Designing a nanobody against ClpS

Target, the ATP-dependent Clp protease adaptor ClpS from the Terrabacteria group: MYNVMLWNDDHNDMAEVVMALMTVCHLGAQAAASVMLQAHKAGKAVAKTSPLEHAEMYRDGLESKGLTATIEPV

Starting nanobody: QVQLQESGGGLVQPGGSLRLSCAASGLTSSDYMMGWFRQAPGKEREFVAMIPWRSGGTDYADSVKGRFTISRDNGKNTVYLQMDSLKPEDTAVYYCAAFQFKIEDDDLVIEYESWGQGTQVTVSS

In silico complex, binder last:
């Protein structure tokens, strides 16, 4: 299992970050808002936990939206 | 109270087109997103397209990119989904959704999550 990490980014509008989390990672609106706020406040947040193939897909999707994302083993 | 009214669904042949509309009323702030979701029988509701009210950044599910276009009427709180090159797998009930949020003291809260009643789209020979 891998964690998809969203890193803080002061360049993107908060609404666009929430939208990307909802659309790429399939998060509900409140969960997406919570992840965005955690990344803003703590520098990073776990957006999703999944098997490697899916984690790579989520990371790539977030990066395609202009966000900074990485994957890490749990 | 936010209310969403969908229209434009129907029966269409593969390769055909439909345009869905969603009119919103009762929005109490200018900070909201609107979008379309769909649910086929026996499946979970899935994201289709989303547009924020202030920026031009639209987003699409990979399965509809290049075929569907979400847009907004500049004079109304109305969102459209133009669906082209329709396939049988696009058959679903399409729901309009609005997510109204509030920004206070560098914090973001989703105040309202509103859904329409759904409109049926059927793509069949």
């Amino acid at each position: 299992m891998y964690n998809v990490m969203l890193w803080n980014d002061d360049h993107n509008d908060m609404a666009e970050v929430v939208m990307a989390l909802m659309t790429v990672c399939h998060l509900g609106a409140q969960a997406a808002a919570s992840v965005m706020l955690q990344a803003h406040k703590a520098g990073k947040a776990v957006a999703k936990t999944s098997p490697l193939e899916h984690a790579e897909m989520y990371r790539d999707g977030l990066e395609s939206k202009g966000l900074t994302a990485t994957i890490e083993p749990v | 109270q936010v209310q969403l009214q969908e229209s434009g669904g129907g029966l269409v042949q593969p390769g055909g087109s439909l345009r869905l509309s969603c009119a919103a009323s009762g929005l109490t702030s200018s900070d909201y997103m609107m979008g379309w979701f769909r649910q086929a029988p026996g499946k979970e509701r899935e994201f289709v397209a989303m547009i924020p009210w202030r920026s031009g950044g639209t987003d699409y599910a990979d399965s509809v990119k290049g075929r569907f276009t979400i847009s907004r009427d500049n004079g109304k709180n109305t969102v459209y989904l133009q669906m082209d090159s329709l396939k049988p797998e696009d058959t679903a009930v399409y729901y309009c959704a609005a997510f109204q949020f509030k920004i206070e003291d560098d914090d973001l809260v989703i105040e309202y999550e509103s859904w329409g009643q759904g409109t049926q789209v059927t793509v069949s020979s």

The site was largely helical, with nonpolar target residues such as M14, A15, V18, M19, M22 and A29 alongside polar D13, E16, T23 and K65. Each chain is numbered sequentially, without an antibody numbering scheme. All structures and outcomes here were predicted, and none was tested experimentally. Each mutant was built from and compared with the baseline, the best design up to that point.

1. D to N at position 59, D to T at 106 and I to L at 110 together lowered computed binding. In CDR2, D59 had hydrogen-bonded to target T23 and formed a salt bridge with target K65, which neutral asparagine cannot do. The mutant could not be placed reliably, leaving the cause uncertain.

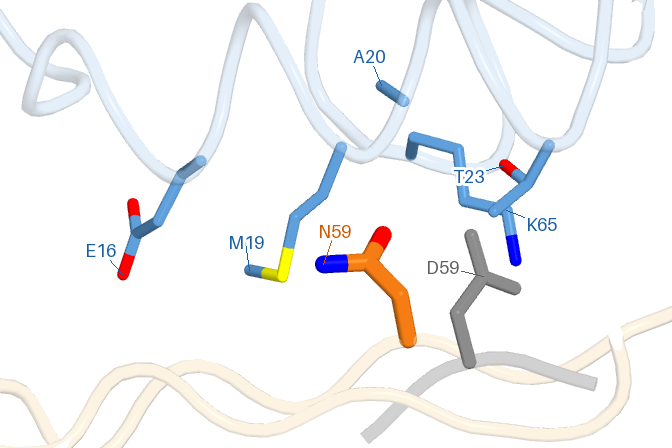
D to N at position 59 near target T23 and K65, with the old side chain gray, the new one orange and target residues blue. These views use one predicted model apiece and draw its polar contacts as dashes; the text follows the consensus of the predictions, so the two can differ.

2. With M to L at position 50, F to I at 101 and L to Y at 108, the mutant scored below the baseline. The original side chains had rested against target M19, A15, and M14 and M36, respectively. Reshaping them may have spoiled the fit, but no dependable complex emerged to show how.

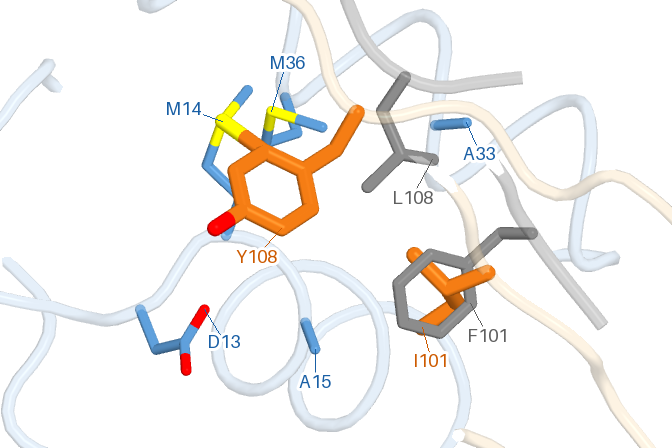
L to Y at position 108 and F to I at 101, near target M14, A15 and M36.

3. I to V at position 51, D to Y at 59 and F to Y at 101 came out ahead in the prediction and became the baseline. Y59 gave up the salt bridge but hydrogen-bonded to target E16 and lay across target M19, A20, T23 and K65. That broader coverage may have helped, since contacts at the other two positions were unchanged.

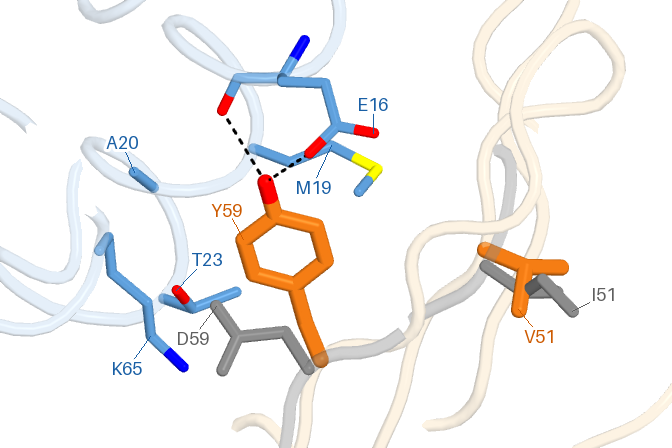
D to Y at position 59 and I to V at 51, near target E16, M19 and T23.

4. Computed binding fell sharply with I to T at position 103, D to E at 106 and L to Q at 108, all in CDR3. I103 and L108 had both covered target M14, and L108 also met A15 and V18. Polar replacements plausibly suited this greasy patch poorly, although the mutant's placement was uncertain.

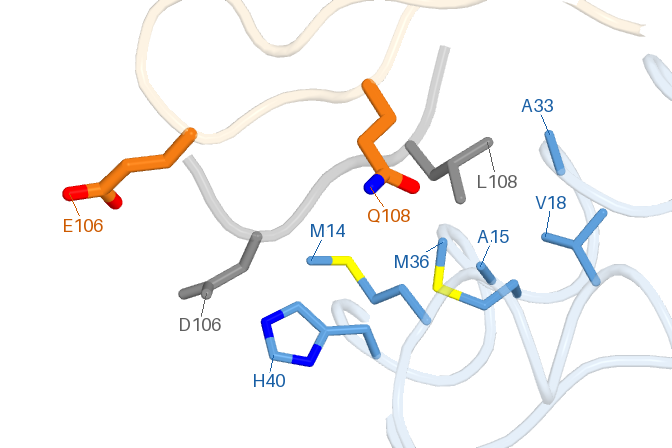
L to Q at position 108 and D to E at 106, overlaid on the baseline pose near target M14, V18 and H40.

5. M to F at position 33, in CDR1, raised computed binding and was kept. Methionine had reached only target M19, whereas the ring also met V18 and M22. Because this mutation came alone, the gain belonged to it, probably through fuller burial of the nonpolar helix face.

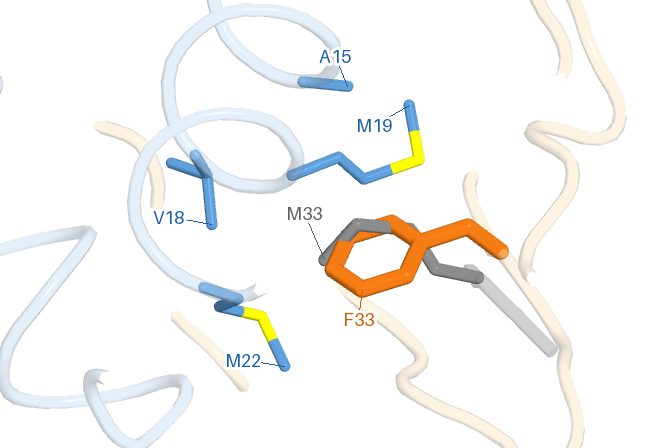
M to F at position 33, beside target V18, M19 and M22.

6. T to N at position 58, Y to S at 59 and D to H at 107 scored level with the baseline, which stayed. S59 covered less than tyrosine but kept contact with target T23 and hydrogen-bonded to target K65, perhaps compensating. H107 still leaned on target L37, and N58 made no lasting contact.

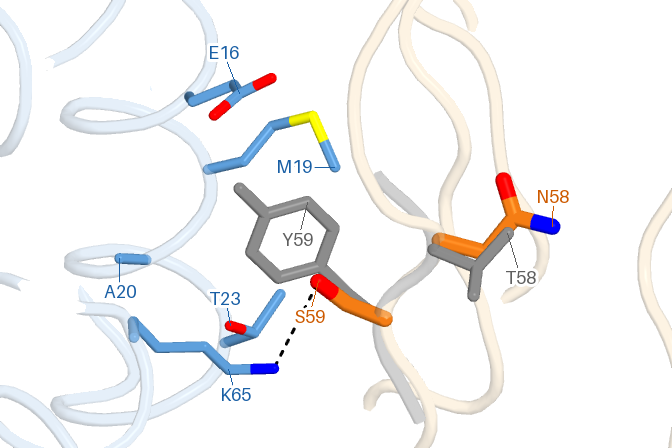
Y to S at position 59 and T to N at 58, near target T23 and K65.

7. F to Y at position 99 left computed binding essentially unchanged and was not kept. Either ring sat against target M22 and A29, and the added hydroxyl found no evident partner.

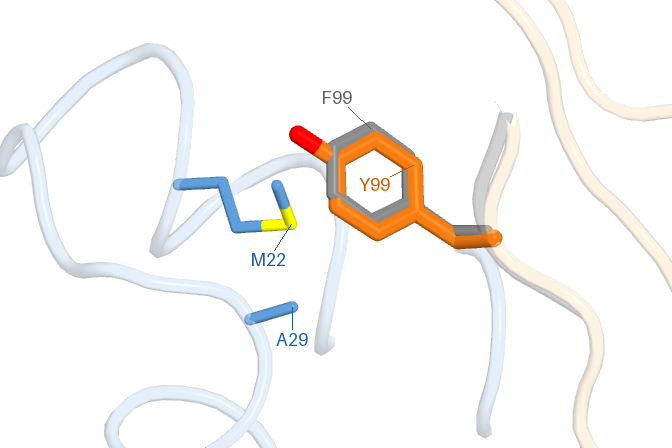
F to Y at position 99, beside target M22 and A29.

8. I to Y at position 110 was expected to give a much weaker binder. Isoleucine had fitted against target A29 and Q30, with a backbone hydrogen bond to Q30. The mutant had no reliable pose, so the contacts could not explain why this baseline rejected the ring.

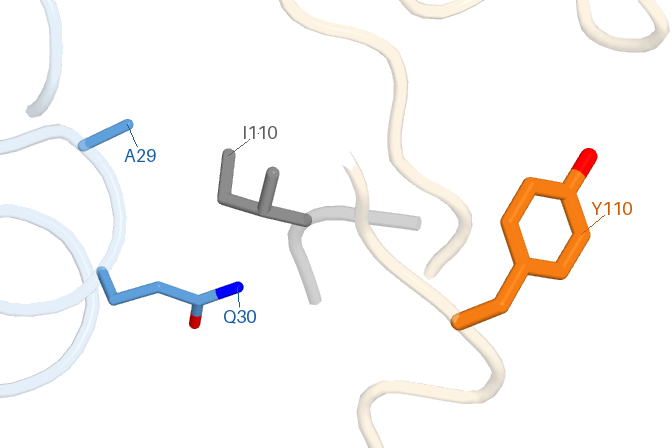
I to Y at position 110, overlaid on the baseline pose beside target A29 and Q30.

9. P to N at position 52, Y to D at 59 and I to Y at 103 scored far above the baseline and replaced it. N52 traded packing against target M19 for a hydrogen bond to E16. D59 recovered its bonds to target T23 and K65, and Y103 hydrogen-bonded to target D13 while still covering M14. The binder's F33 and M50 also widened their contacts. Polar pairing around a nonpolar core probably helped, though no mutation was isolated.

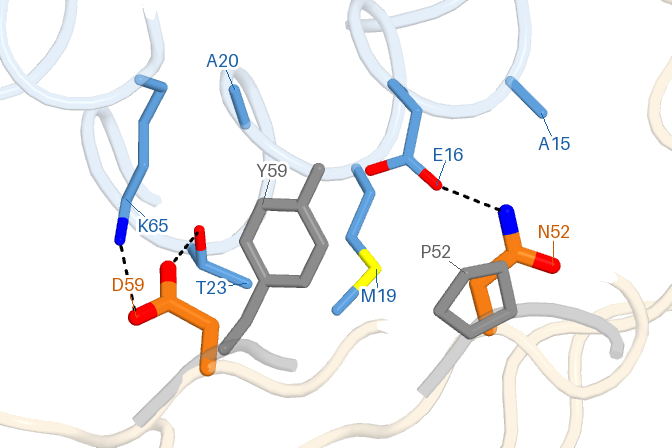
Y to D at position 59 and P to N at 52, near target E16, T23 and K65.

10. F to L at position 33, D to G at 106 and I to Y at 110 came out far behind in the prediction. L33 held target M19 but lost A15, V18 and M22, a plausible cost of removing the ring. G106 lost target H40, and Y110 met target A29 and Q30 without the backbone hydrogen bond.

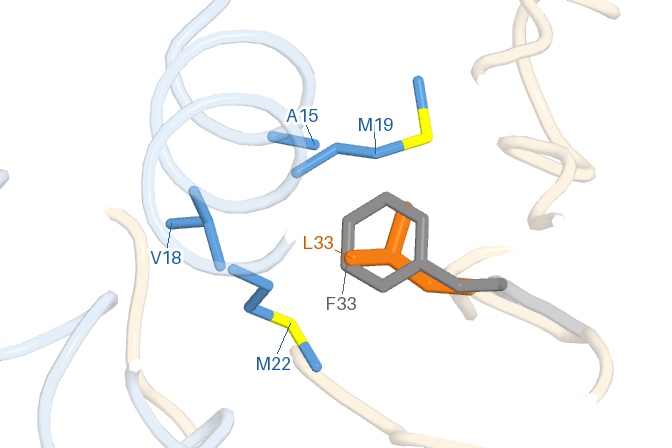
F to L at position 33, beside target A15, V18, M19 and M22.

11. Computed binding went down with D to T at position 59, F to I at 99 and Y to V at 103. T59 still hydrogen-bonded to target T23 and K65, but without charge pairing. I99 lost target M22, as did the binder's F33, and V103 lost target D13. Any of these losses could have contributed.

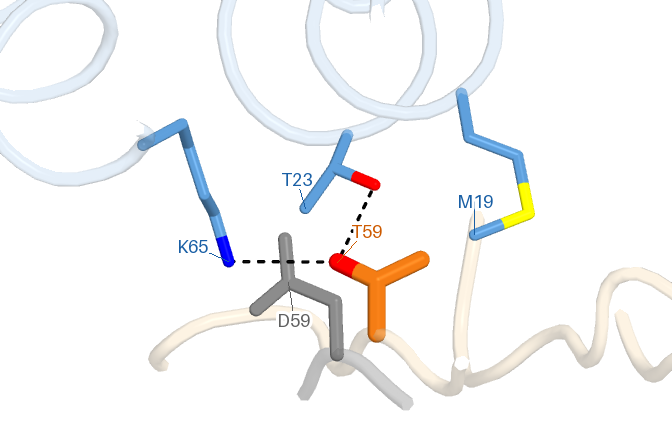
D to T at position 59, beside target M19, T23 and K65.

12. F to V at position 33, Y to F at 101 and D to E at 106 scored far below the baseline. Like leucine, V33 reached only target M19, again suggesting too little coverage. F101 added target V18 to its contact with A15, while E106 only grazed target M14 and H40.

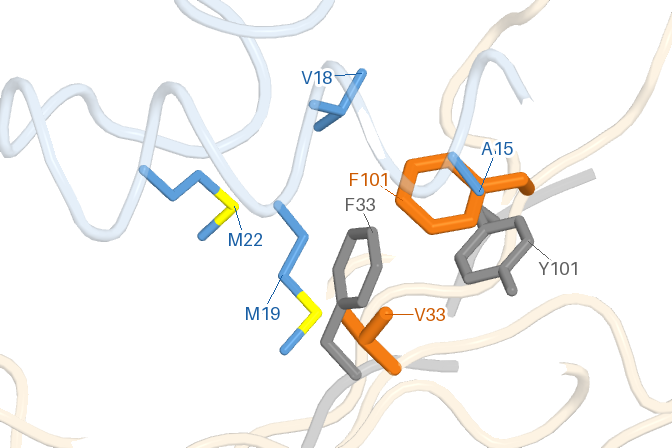
F to V at position 33 and Y to F at 101, near target A15, V18 and M19.

13. G to E at position 57, Y to F at 101 and I to Y at 110 gave a predicted stronger binder, the new baseline. F101 shifted from target A15 to V18, Y110 lay against target A29 and Q30, and the binder's D107 gained a salt bridge with target K41. Yet E57 sat near the like-charged target E16, and the binder's N52 and S55 lost their hydrogen bonds to it. The contacts did not clearly explain the gain, but the effect of Y110 apparently depended on context.

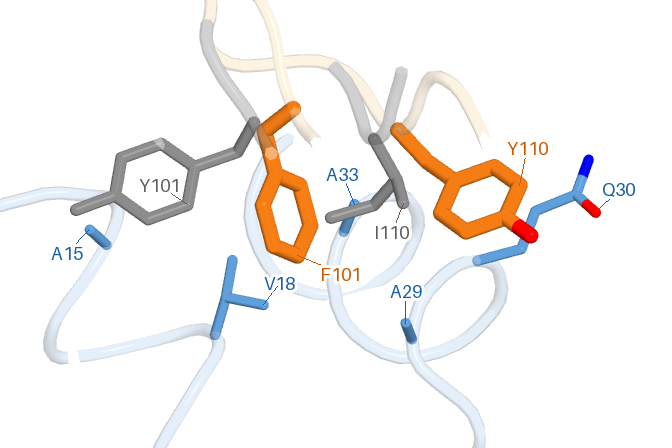
I to Y at position 110 and Y to F at 101, near target V18, A29 and Q30.

14. F to W at position 33, N to I at 52 and E to R at 57 sent computed binding steeply down. W33 retained the ring's contacts, I52 packed against target A15 and M19, and R57 formed a salt bridge with target E16. These attractive contacts did not account for the drop. Tryptophan may have been too bulky, or the new proximity of the binder's K65 to the target's K65 may have been repulsive.

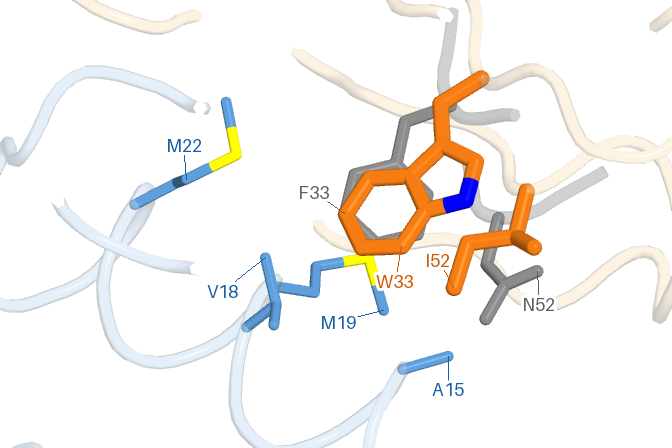
F to W at position 33 and N to I at 52, near target A15, M19 and M22.

15. F to I at position 33, M to V at 50 and F to S at 99 finished far behind in the prediction. All three positions lost contact with target M22, and I33 also lost A15. The smaller side chains probably left the nonpolar center underfilled.

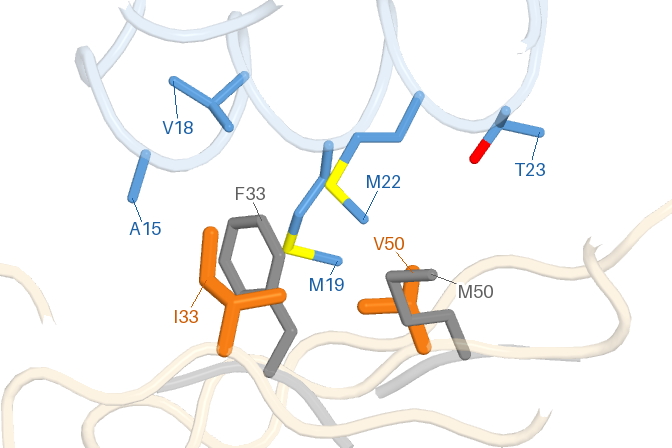
F to I at position 33 and M to V at 50, near target V18, M19 and M22.

16. T to V at position 58, Y to F at 103 and L to M at 108 scored far below the baseline. V58 remained peripheral, F103 packed against target M14 and A15, and M108 exchanged target A15 for A33, M36 and L37 while keeping M14. The binder's D107 lost its packing against target L37. The wider contacts offered no clear explanation for the decline.

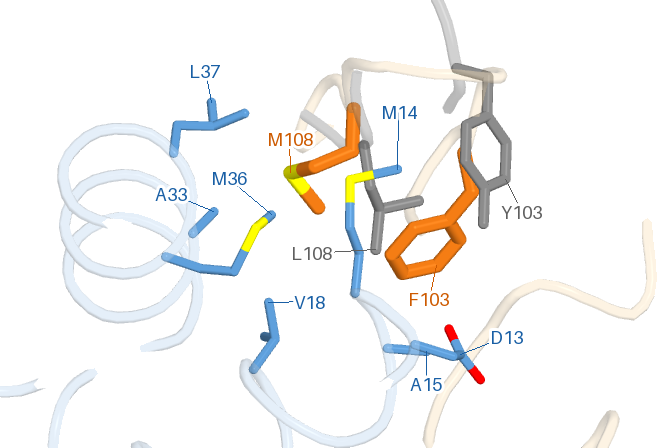
L to M at position 108 and Y to F at 103, near target M14, M36 and L37.

The best design was mutant 13, which had a confidently modelled interface and was predicted to bind far better than the start. It carried F33, V51, N52, E57, Y103 and Y110 as its mutations.

Final nanobody: QVQLQESGGGLVQPGGSLRLSCAASGLTSSDYFMGWFRQAPGKEREFVAMVNWRSGETDYADSVKGRFTISRDNGKNTVYLQMDSLKPEDTAVYYCAAFQFKYEDDDLVYEYESWGQGTQVTVSS

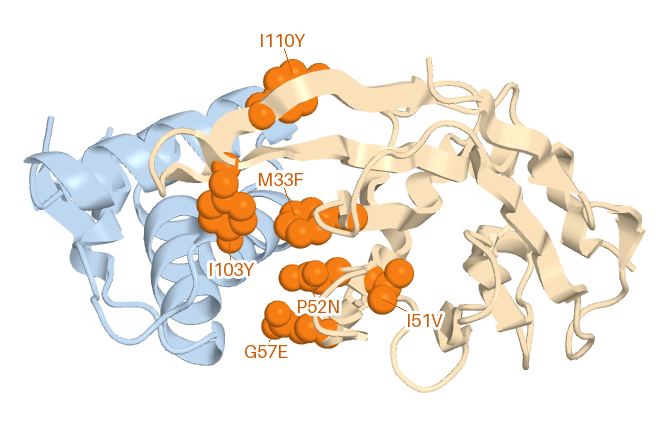
The final complex, with the target pale blue, the binder pale orange and side chains differing from the start as orange spheres.

The predictions favored thorough nonpolar coverage of target A15, V18, M19 and M22. Phenylalanine at binder position 33 had the clearest support, backed by M50 and an aromatic ring at 99. Nearby, the binder's F101 covered target V18, L108 covered M14 and A15, and framework F47 met T23. At the edges, the best design paired its D59 with target T23 and K65, and its D107 with target L37 and K41, although position 59 also accommodated tyrosine and serine.

The predictions argued against smaller side chains at 33, 50 and 99, tryptophan at 33 and replacing L108, though all of these were tried only in combinations. Tyrosine at 110 was favored in just one setting, and an extra contact or salt bridge did not by itself ensure better computed binding.